# A nanobody against a Mucilaginibacter SMI1/KNR4 family protein

The starting design is a 121-residue nanobody that sits mainly through CDR2 and CDR3 on its target, an SMI1/KNR4 family protein from Mucilaginibacter. All structures and outcomes here are model predictions, plausible but unverified by measurement.

Target: MHLIKSITDIINYLKNQLHETDITLYAGATDLEIYEFEISAGVKLPDDIRQFYQFTNGFMSDEDLFRIVPLNELIHSNSLYIAEFLIYSDLWELIINPAENNYYEITCTDKDQNKLVLTTSFFEFIQHFLIGGVFEKDGLYDWTNAIAAKNRK

Starting binder: QVQLQESGGGLVQPGSSLRLSCAASGFTFSKDSMAWVRQAPGKGPEWVSSISNSEKRIWYATSVKGRFSISRDNPSKTLYLQMNSLRPEDSAVYYCARIARDDEGRFVSYRGQGTQVTVSS

The predicted pose of the binder on its target:
């Protein structure tokens, strides 16, 4: 996979190299779907995340049992869960801070109920899934473990 | 009706091996991912291993990797879990699980009644 530095690079990769993946893309979100999400969630989507969801309203991987979830499925009580692995196993939360110019974090929860910030860049999150899926080297779990190890002190 | 029937559990000593089987019916077995889930008394369920319908993706929880082996035989609609070097902490009810999609593309699971594995000296 060539160098990825932006959400546009992720989108171009998915347009051109989808056949080399087991990913199935959903249709892009309409302006109405984005508007309805933003009203329900009480936030505006960050620009890079909006650009991605306009291209595809999430995607699934059957082999990795992984989804980037559609906008209408993100809201659970007071949380936005943007991705999932295997039913009930792992969820990834999107935390948007409107007061900080829609600064956002993508987080997961470890076994001790502690939130771990993985990234502030959605393209980086997707890139790790594209590199190693959920399970393989530099994939989501390997990356998470490396971050957790670095944060233990 | 989706039916999953686990078998092969029992009481064994630490270091022993067991092979669990799961007979499936009521769905197209070869089209769905399958998994093993275990639940010890007083604990939440724990996913142990999964295997994709193509068998190209196999996952193990860290606690069992290198000791357990998942496999499937699509013609006989049977899922297997070979458990080697068993430890007391492996004691649990083991459930066979079918992973399917609903009409909206969400993953959903179906589980059997389970088979008890007890590892004790």
């Amino acid at each position: 996979m060539h160098l990825i530095k932006s959400i546009t690079d992720i989108i171009n990769y998915l347009k051109n190299q989808l056949h080399e993946t087991d990913i199935t893309l959903y249709a892009g979100a309409t302006d109405l779907e984005i508007y309805e999400f933003e009203i329900s969630a009480g936030v505006k989507l960050p620009d890079d995340i909006r650009q991605f969801y306009q291209f595809t309203n999430g995607f699934m991987s059957d082999e990795d049992l992984f989804r980037i979830v559609p906008l209408n499925e993100l809201i659970h009580s007071n949380s936005l869960y943007i991705a999932e692995f295997l039913i009930y196993s792992d969820l990834w939360e999107l935390i948007i801070n409107p007061a900080e110019n829609n600064y956002y974090e993508i987080t997961c929860t470890d076994k001790d109920q502690n939130k771990l910030v993985l990234t502030t860049s959605f393209f980086e999150f997707i890139q790790h899934f594209l590199i190693g899926g959920v399970f393989e080297k530099d994939g989501l779990y390997d990356w998470t473990n490396a971050i957790a190890a670095k944060n233990r002190k | 009706q989706v039916q999953l029937q686990e078998s092969g559990g029992g009481l064994v000593q630490p270091g022993s091996s067991l092979r669990l089987s799961c007979a499936a019916s009521g769905f197209t077995f070869s089209k769905d991912s399958m998994a093993w889930v275990r639940q010890a008394p007083g604990k939440g369920p724990e996913w142990v291993s999964s295997i994709s319908n193509s068998e190209k993706r196999i996952w193990y929880a860290t606690s069992v990797k290198g000791r357990f082996s998942i496999s499937r035989d699509n013609p006989s609609k049977t899922l297997y879990l070979q458990m080697n070097s068993l430890r007391p902490e492996d004691s649990a009810v083991y459930y066979c699980a079918r992973i399917a999609r609903d009409d909206e593309g969400r993953f959903v699971s179906y589980r059997g009644q389970g088979t008890q594995v007890t590892v004790s000296s």

Numbering runs sequentially along each chain, with no antibody scheme. Binder S33, W47, W59, I99 and F107 cover a hydrophobic patch around target L65, L86 and I87. Beside it lies an acidic stretch, where binder R101 pairs with target D62, binder S52 and S54 hydrogen-bond to target E63, and binder R57 pairs with target D64.

## The hydrophobic patch and its CDR2 border

Assuming the binder acquires F107E, the complex is predicted to be less stable. The phenylalanine lies against target L65, F66, R67 and I87, while the glutamate variant has no reliable placement. Burying a charge there is probably costly.

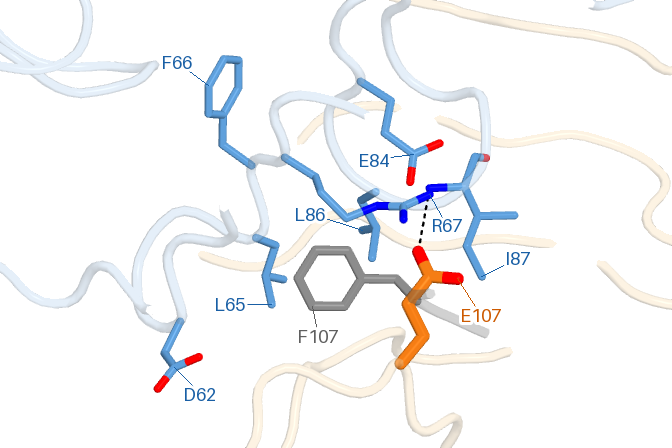
F107E near target L65, F66, R67 and I87, with the old side chain gray, the new one orange and target residues blue. Each close-up shows one of several predicted models, with close polar atoms joined by dashes; the text goes by what most predictions agree on, which may be fewer bonds.

Grafting N53A onto the starting design greatly improves its predicted grip. Both side chains only graze target E63, but binder S54 gains a backbone hydrogen bond to it, binder I99 reaches target L65, and binder R101 hydrogen-bonds to target T24. Alanine may let CDR2 settle better. This design becomes the baseline.

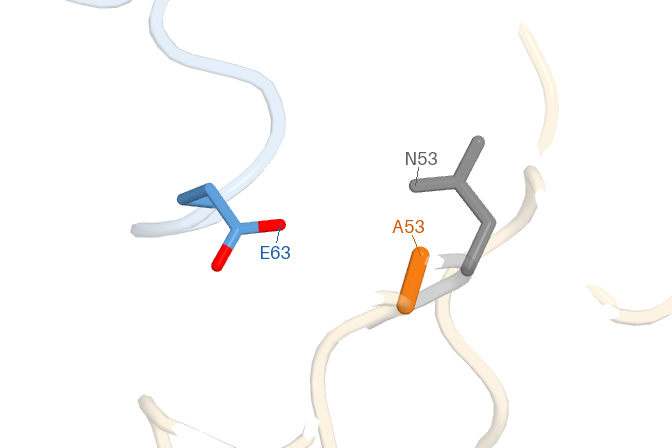
N53A beside target E63.

The interaction with the K56S, R101S, F107T variant is expected to suffer badly. Binder K56 is peripheral, but R101 pairs with target D62 and F107 spans the hydrophobic patch. No convincing pose remains, plausibly because short polar side chains replace both anchors.

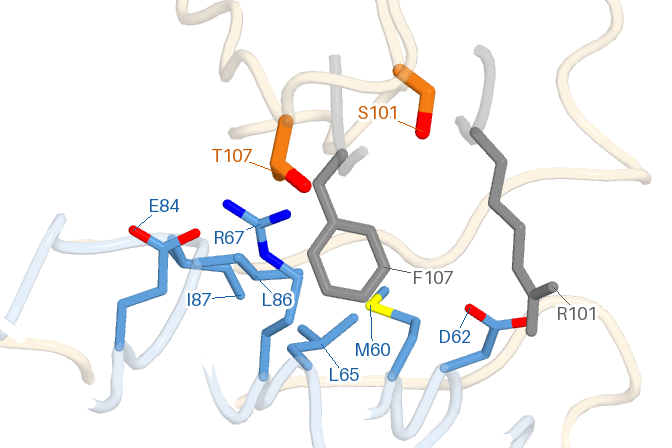
F107T and R101S near target M60, D62, L65 and I87.

S50T gives a large loss in predicted affinity. This CDR2 serine only brushes target L65 and F85, yet the threonine variant cannot be placed reliably. The extra methyl may lack room, though the contacts do not show why.

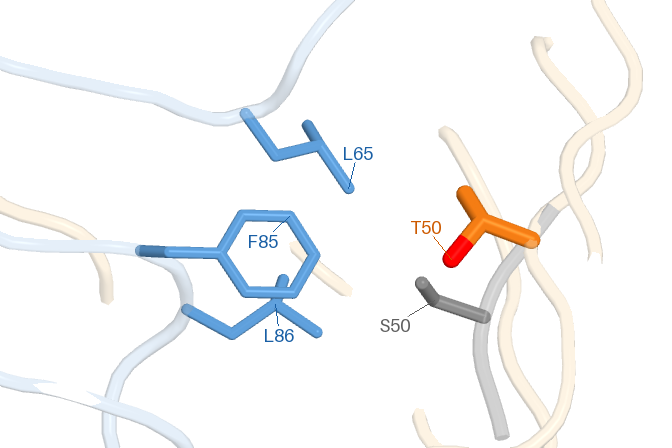
S50T near target L65, F85 and L86.

## The charged contacts of CDR2 and CDR3

If the binder acquires S33Y, S54D and R106W, the modelled complex is far less stable. In the baseline these positions respectively touch target L65, hydrogen-bond to target E63 and pair with target E73. The variant has no dependable pose, and added bulk, charge repulsion or the missing salt bridge could each contribute.

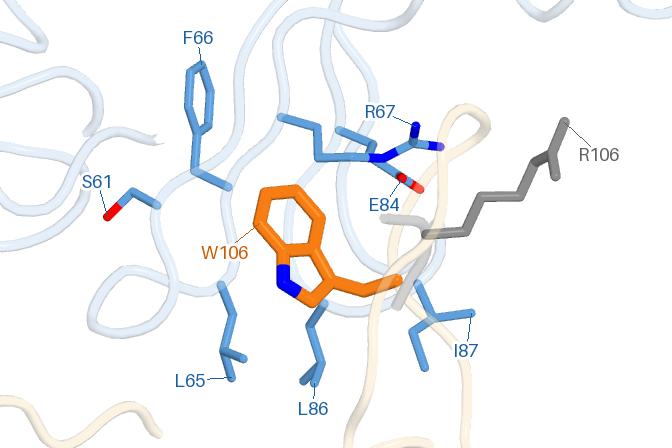
R106W laid onto the baseline pose, near target S61, F66 and R67.

Grafting R57K, R106D and F107H onto the baseline greatly loosens its predicted grip. Position 57 stays positive near target D64, but 106 now offers an acid to target E73, and 107 offers a smaller, polar ring to the hydrophobic patch. Docking becomes uncertain, and the effects cannot be separated.

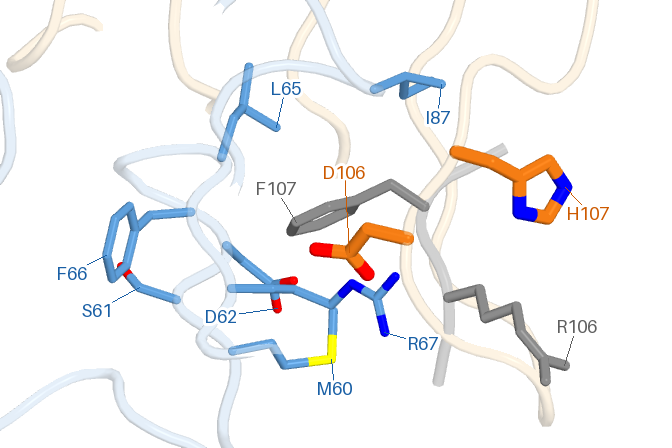
F107H and R106D laid onto the baseline pose, near target M60, L65, R67 and I87.

The interaction with the K56R, R57K, R101K variant is predicted to benefit. Binder 56 still only grazes target E63. Binder K57 keeps the salt bridge to target D64 and adds contact with target E136. Binder K101 gives up the hydrogen bond to target T24, but now packs against target D62 as well as pairing with it. Binder R106 also comes to rest on target R67. Lysine may fit these sites more neatly, though no mutation is isolated. All three join N53A in the baseline.

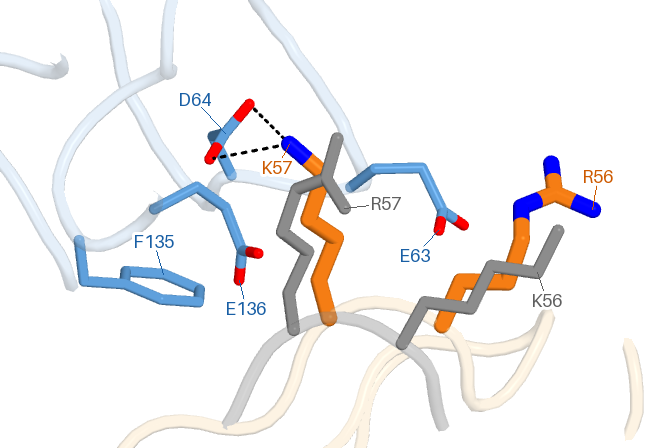
R57K and K56R near target E63, D64, F135 and E136.

## Along CDR3

G105V brings a large loss in predicted affinity. The glycine makes a backbone hydrogen bond to target Y26, and with valine no clear pose emerges. The loop probably needs glycine's flexibility or small size here.

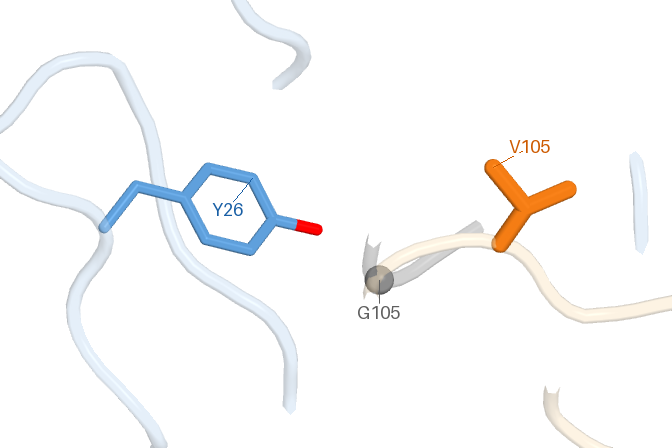
G105V beside target Y26.

Assuming the binder takes S109I, the complex is expected to be much less stable. Serine skims target I87, whereas isoleucine presses on target L86. Despite some new contacts nearby, binder W59 loses target F85 and L86, binder S33 loses target L65, and binder R106 approaches the like charge of target R67. The added bulk seems to shift the whole interface.

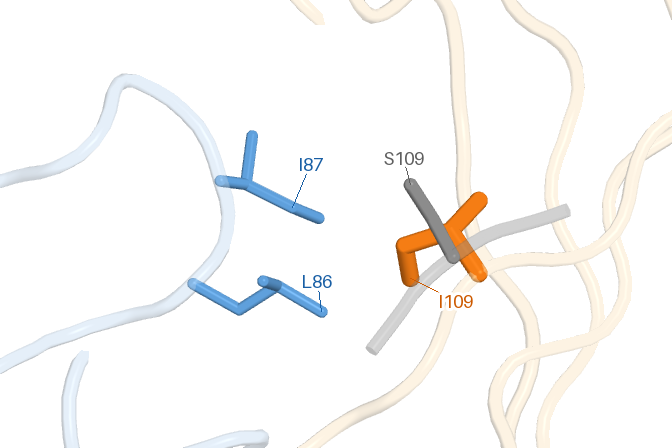
S109I near target L86 and I87.

Adding K101Y, G105K and F107L to the baseline sharply weakens its computed grip. Together they remove the charge facing target D62, the glycine beside target Y26 and the ring on the hydrophobic patch. Any of these could explain why no trustworthy pose remains.

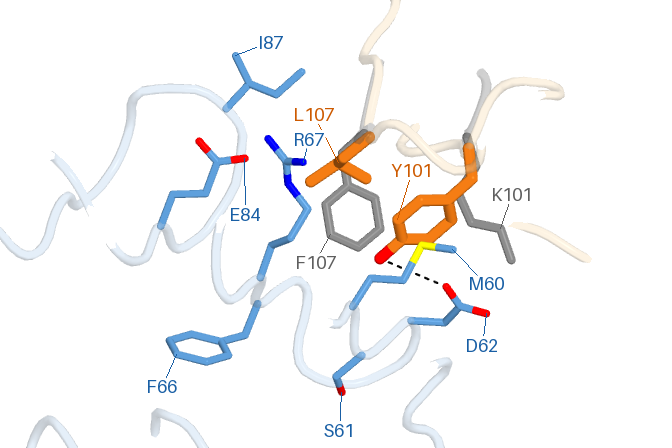
F107L and K101Y near target M60, D62, F66 and I87.

The modelled interaction suffers severely with F107H alone. Phenylalanine contacts target M60, D62, L65, F66, R67 and I87, while histidine leaves the placement unresolved. An aromatic ring is apparently not enough, and size and hydrophobicity probably matter too.

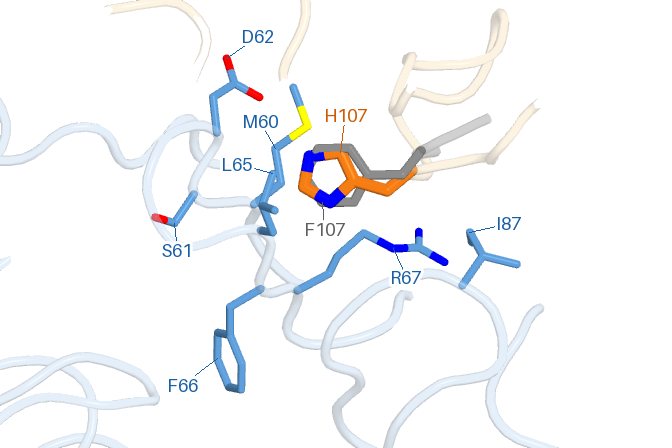
F107H among target M60, D62, L65, F66, R67 and I87.

## Around target D62 and E63

S52Y produces a large drop in predicted affinity. The serine sits against target E63 and hydrogen-bonds to it. Tyrosine, for which no reliable pose appears, is probably too long to put its hydroxyl in the same place.

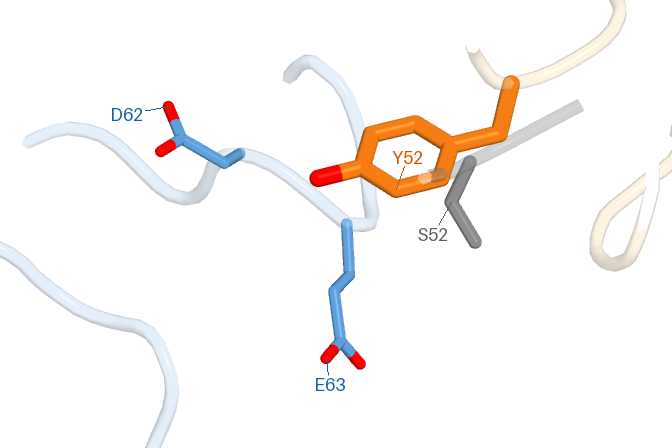
S52Y near target D62 and E63.

If the binder acquires K101N, the predicted complex is far less stable. Asparagine still touches target M60 but loses the salt bridge to target D62, and binder F107 loses contact with both. A new salt bridge from binder K57 to target E136 does not compensate. Position 101 seems to need both reach and positive charge.

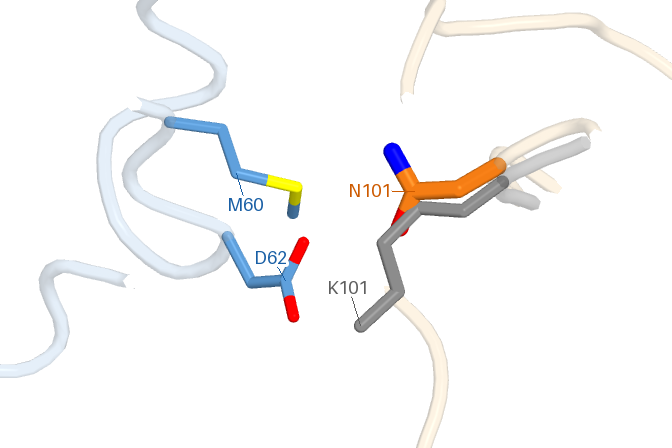
K101N near target M60 and D62.

Grafting G105P onto the baseline greatly loosens its modelled hold. With no credible pose, the backbone hydrogen bond to target Y26 can no longer be traced. Proline, like valine, adds bulk and restricts the backbone, which again suggests a need for glycine.

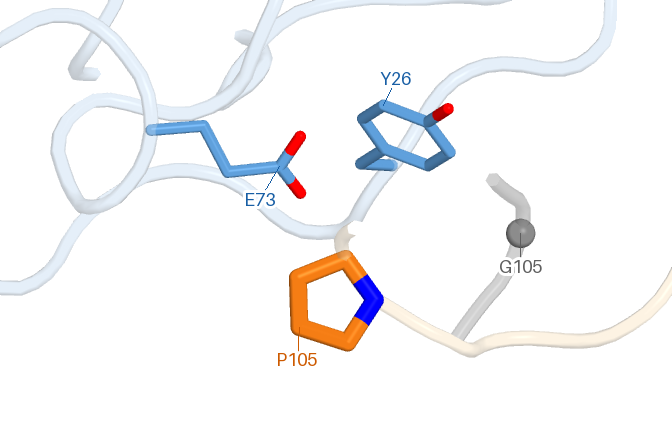
G105P laid onto the baseline pose, near target Y26 and E73.

The interaction with the D32Y, K101R, S109M variant is predicted to suffer heavily. Binder 32 makes no steady contact either way, 101 still pairs with target D62, and 109 still skims target I87. Binder K57 slips off target E136 and binder F107 off target M60, but these modest changes hardly explain so large a loss.

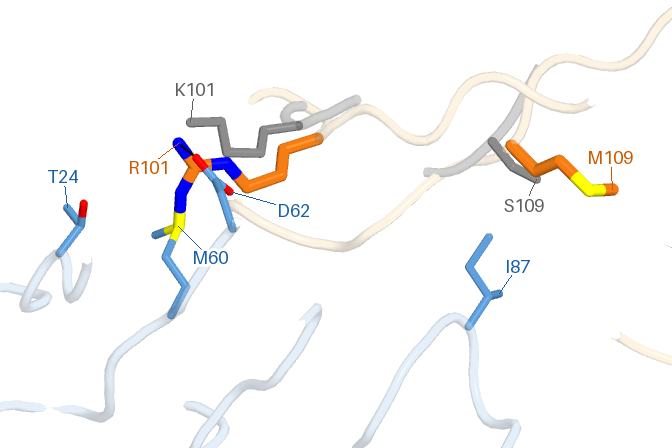
K101R and S109M near target T24, M60, D62 and I87.

S52T gives a steep loss in computed affinity. Threonine keeps the packing and hydrogen bond to target E63, and binder R56 even gains a salt bridge there. However, binder K57 loses target E136 and binder F107 loses target D62. The methyl may nudge the loops out of position, though the contacts explain this only partly.

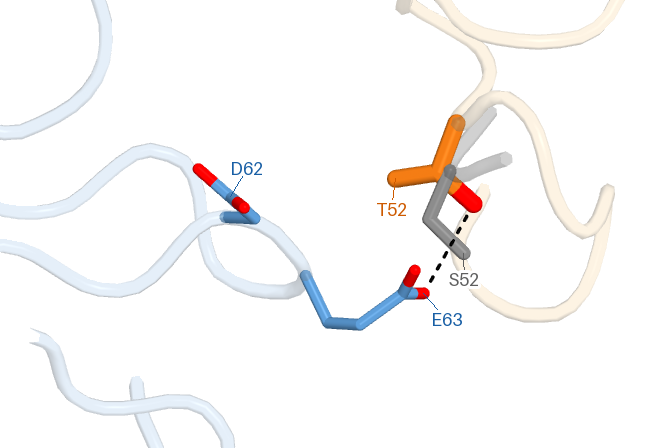
S52T near target D62 and E63.

Assuming the binder acquires S54D, E55G and R106K, the complex is expected to be much less stable. Aspartate replaces a hydrogen-bond donor to target E63 with a like charge. Binder E55 has no steady contact, but glycine could loosen CDR2, and lysine may not match the packing of binder R106 on target R67 and E73. Without a dependable pose, these all remain possibilities.

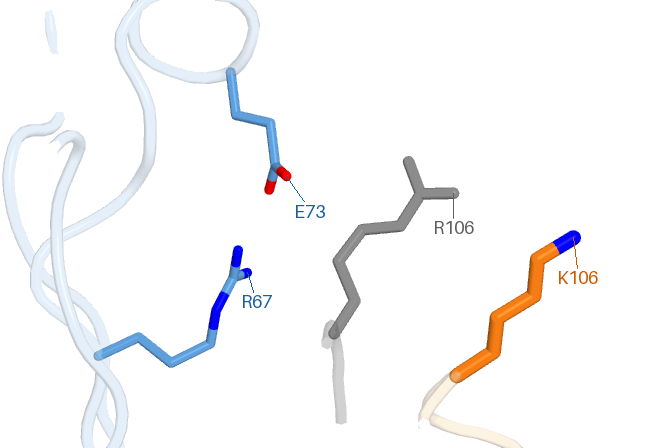
R106K laid onto the baseline pose, near target R67 and E73.

Putting S50D, S54A and F107Y onto the baseline greatly weakens its predicted grip. The mutations place a charge near target L65, remove a hydroxyl that bonds to target E63 and add one at the hydrophobic patch. The binder cannot be placed with confidence, and no single mutation can be blamed.

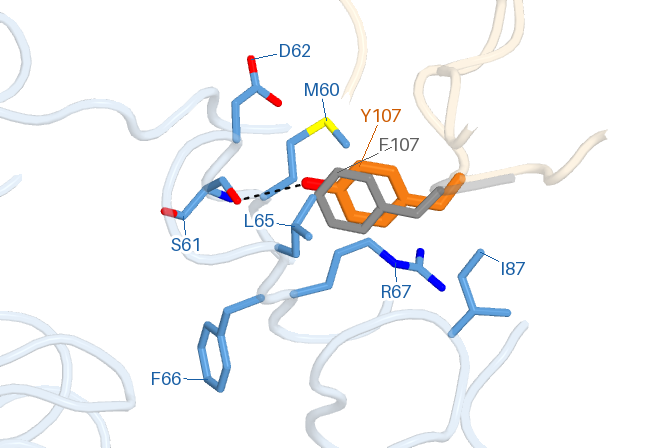
F107Y among target M60, D62, L65, F66, R67 and I87.

## The whole interface

The best design carries N53A, K56R, R57K and R101K. Its modelled interface is well defined, and it is predicted to bind far better than the start.

Best binder: QVQLQESGGGLVQPGSSLRLSCAASGFTFSKDSMAWVRQAPGKGPEWVSSISASERKIWYATSVKGRFSISRDNPSKTLYLQMNSLRPEDSAVYYCARIAKDDEGRFVSYRGQGTQVTVSS

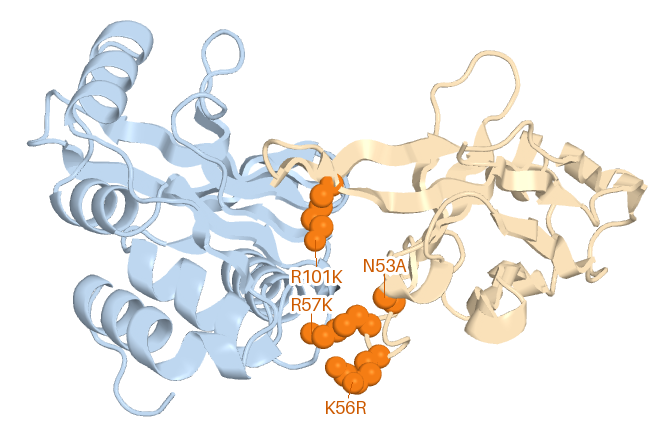
The whole complex, with the target pale blue, the binder pale orange and side chains that differ from the start as orange spheres.

The predictions favor a binder that covers the hydrophobic patch with aromatic side chains and meets the acidic stretch with positive charges and small hydrogen-bond donors. Binder F107, W47 and W59 cover the patch, helped by I99 and S33. Lysines at binder 57 and 101 pair with target D64 and D62, while serines at binder 52 and 54 hold target E63. Small residues are favored around these contacts: alanine at binder 53, glycine at 105, and serine at 50 and 109.

The predictions argue against a polar or charged replacement for binder F107, a short neutral residue at 101, and added bulk at 50, 52, 105 or 109. At 50 and 52, even one extra methyl group is expected to cost a great deal.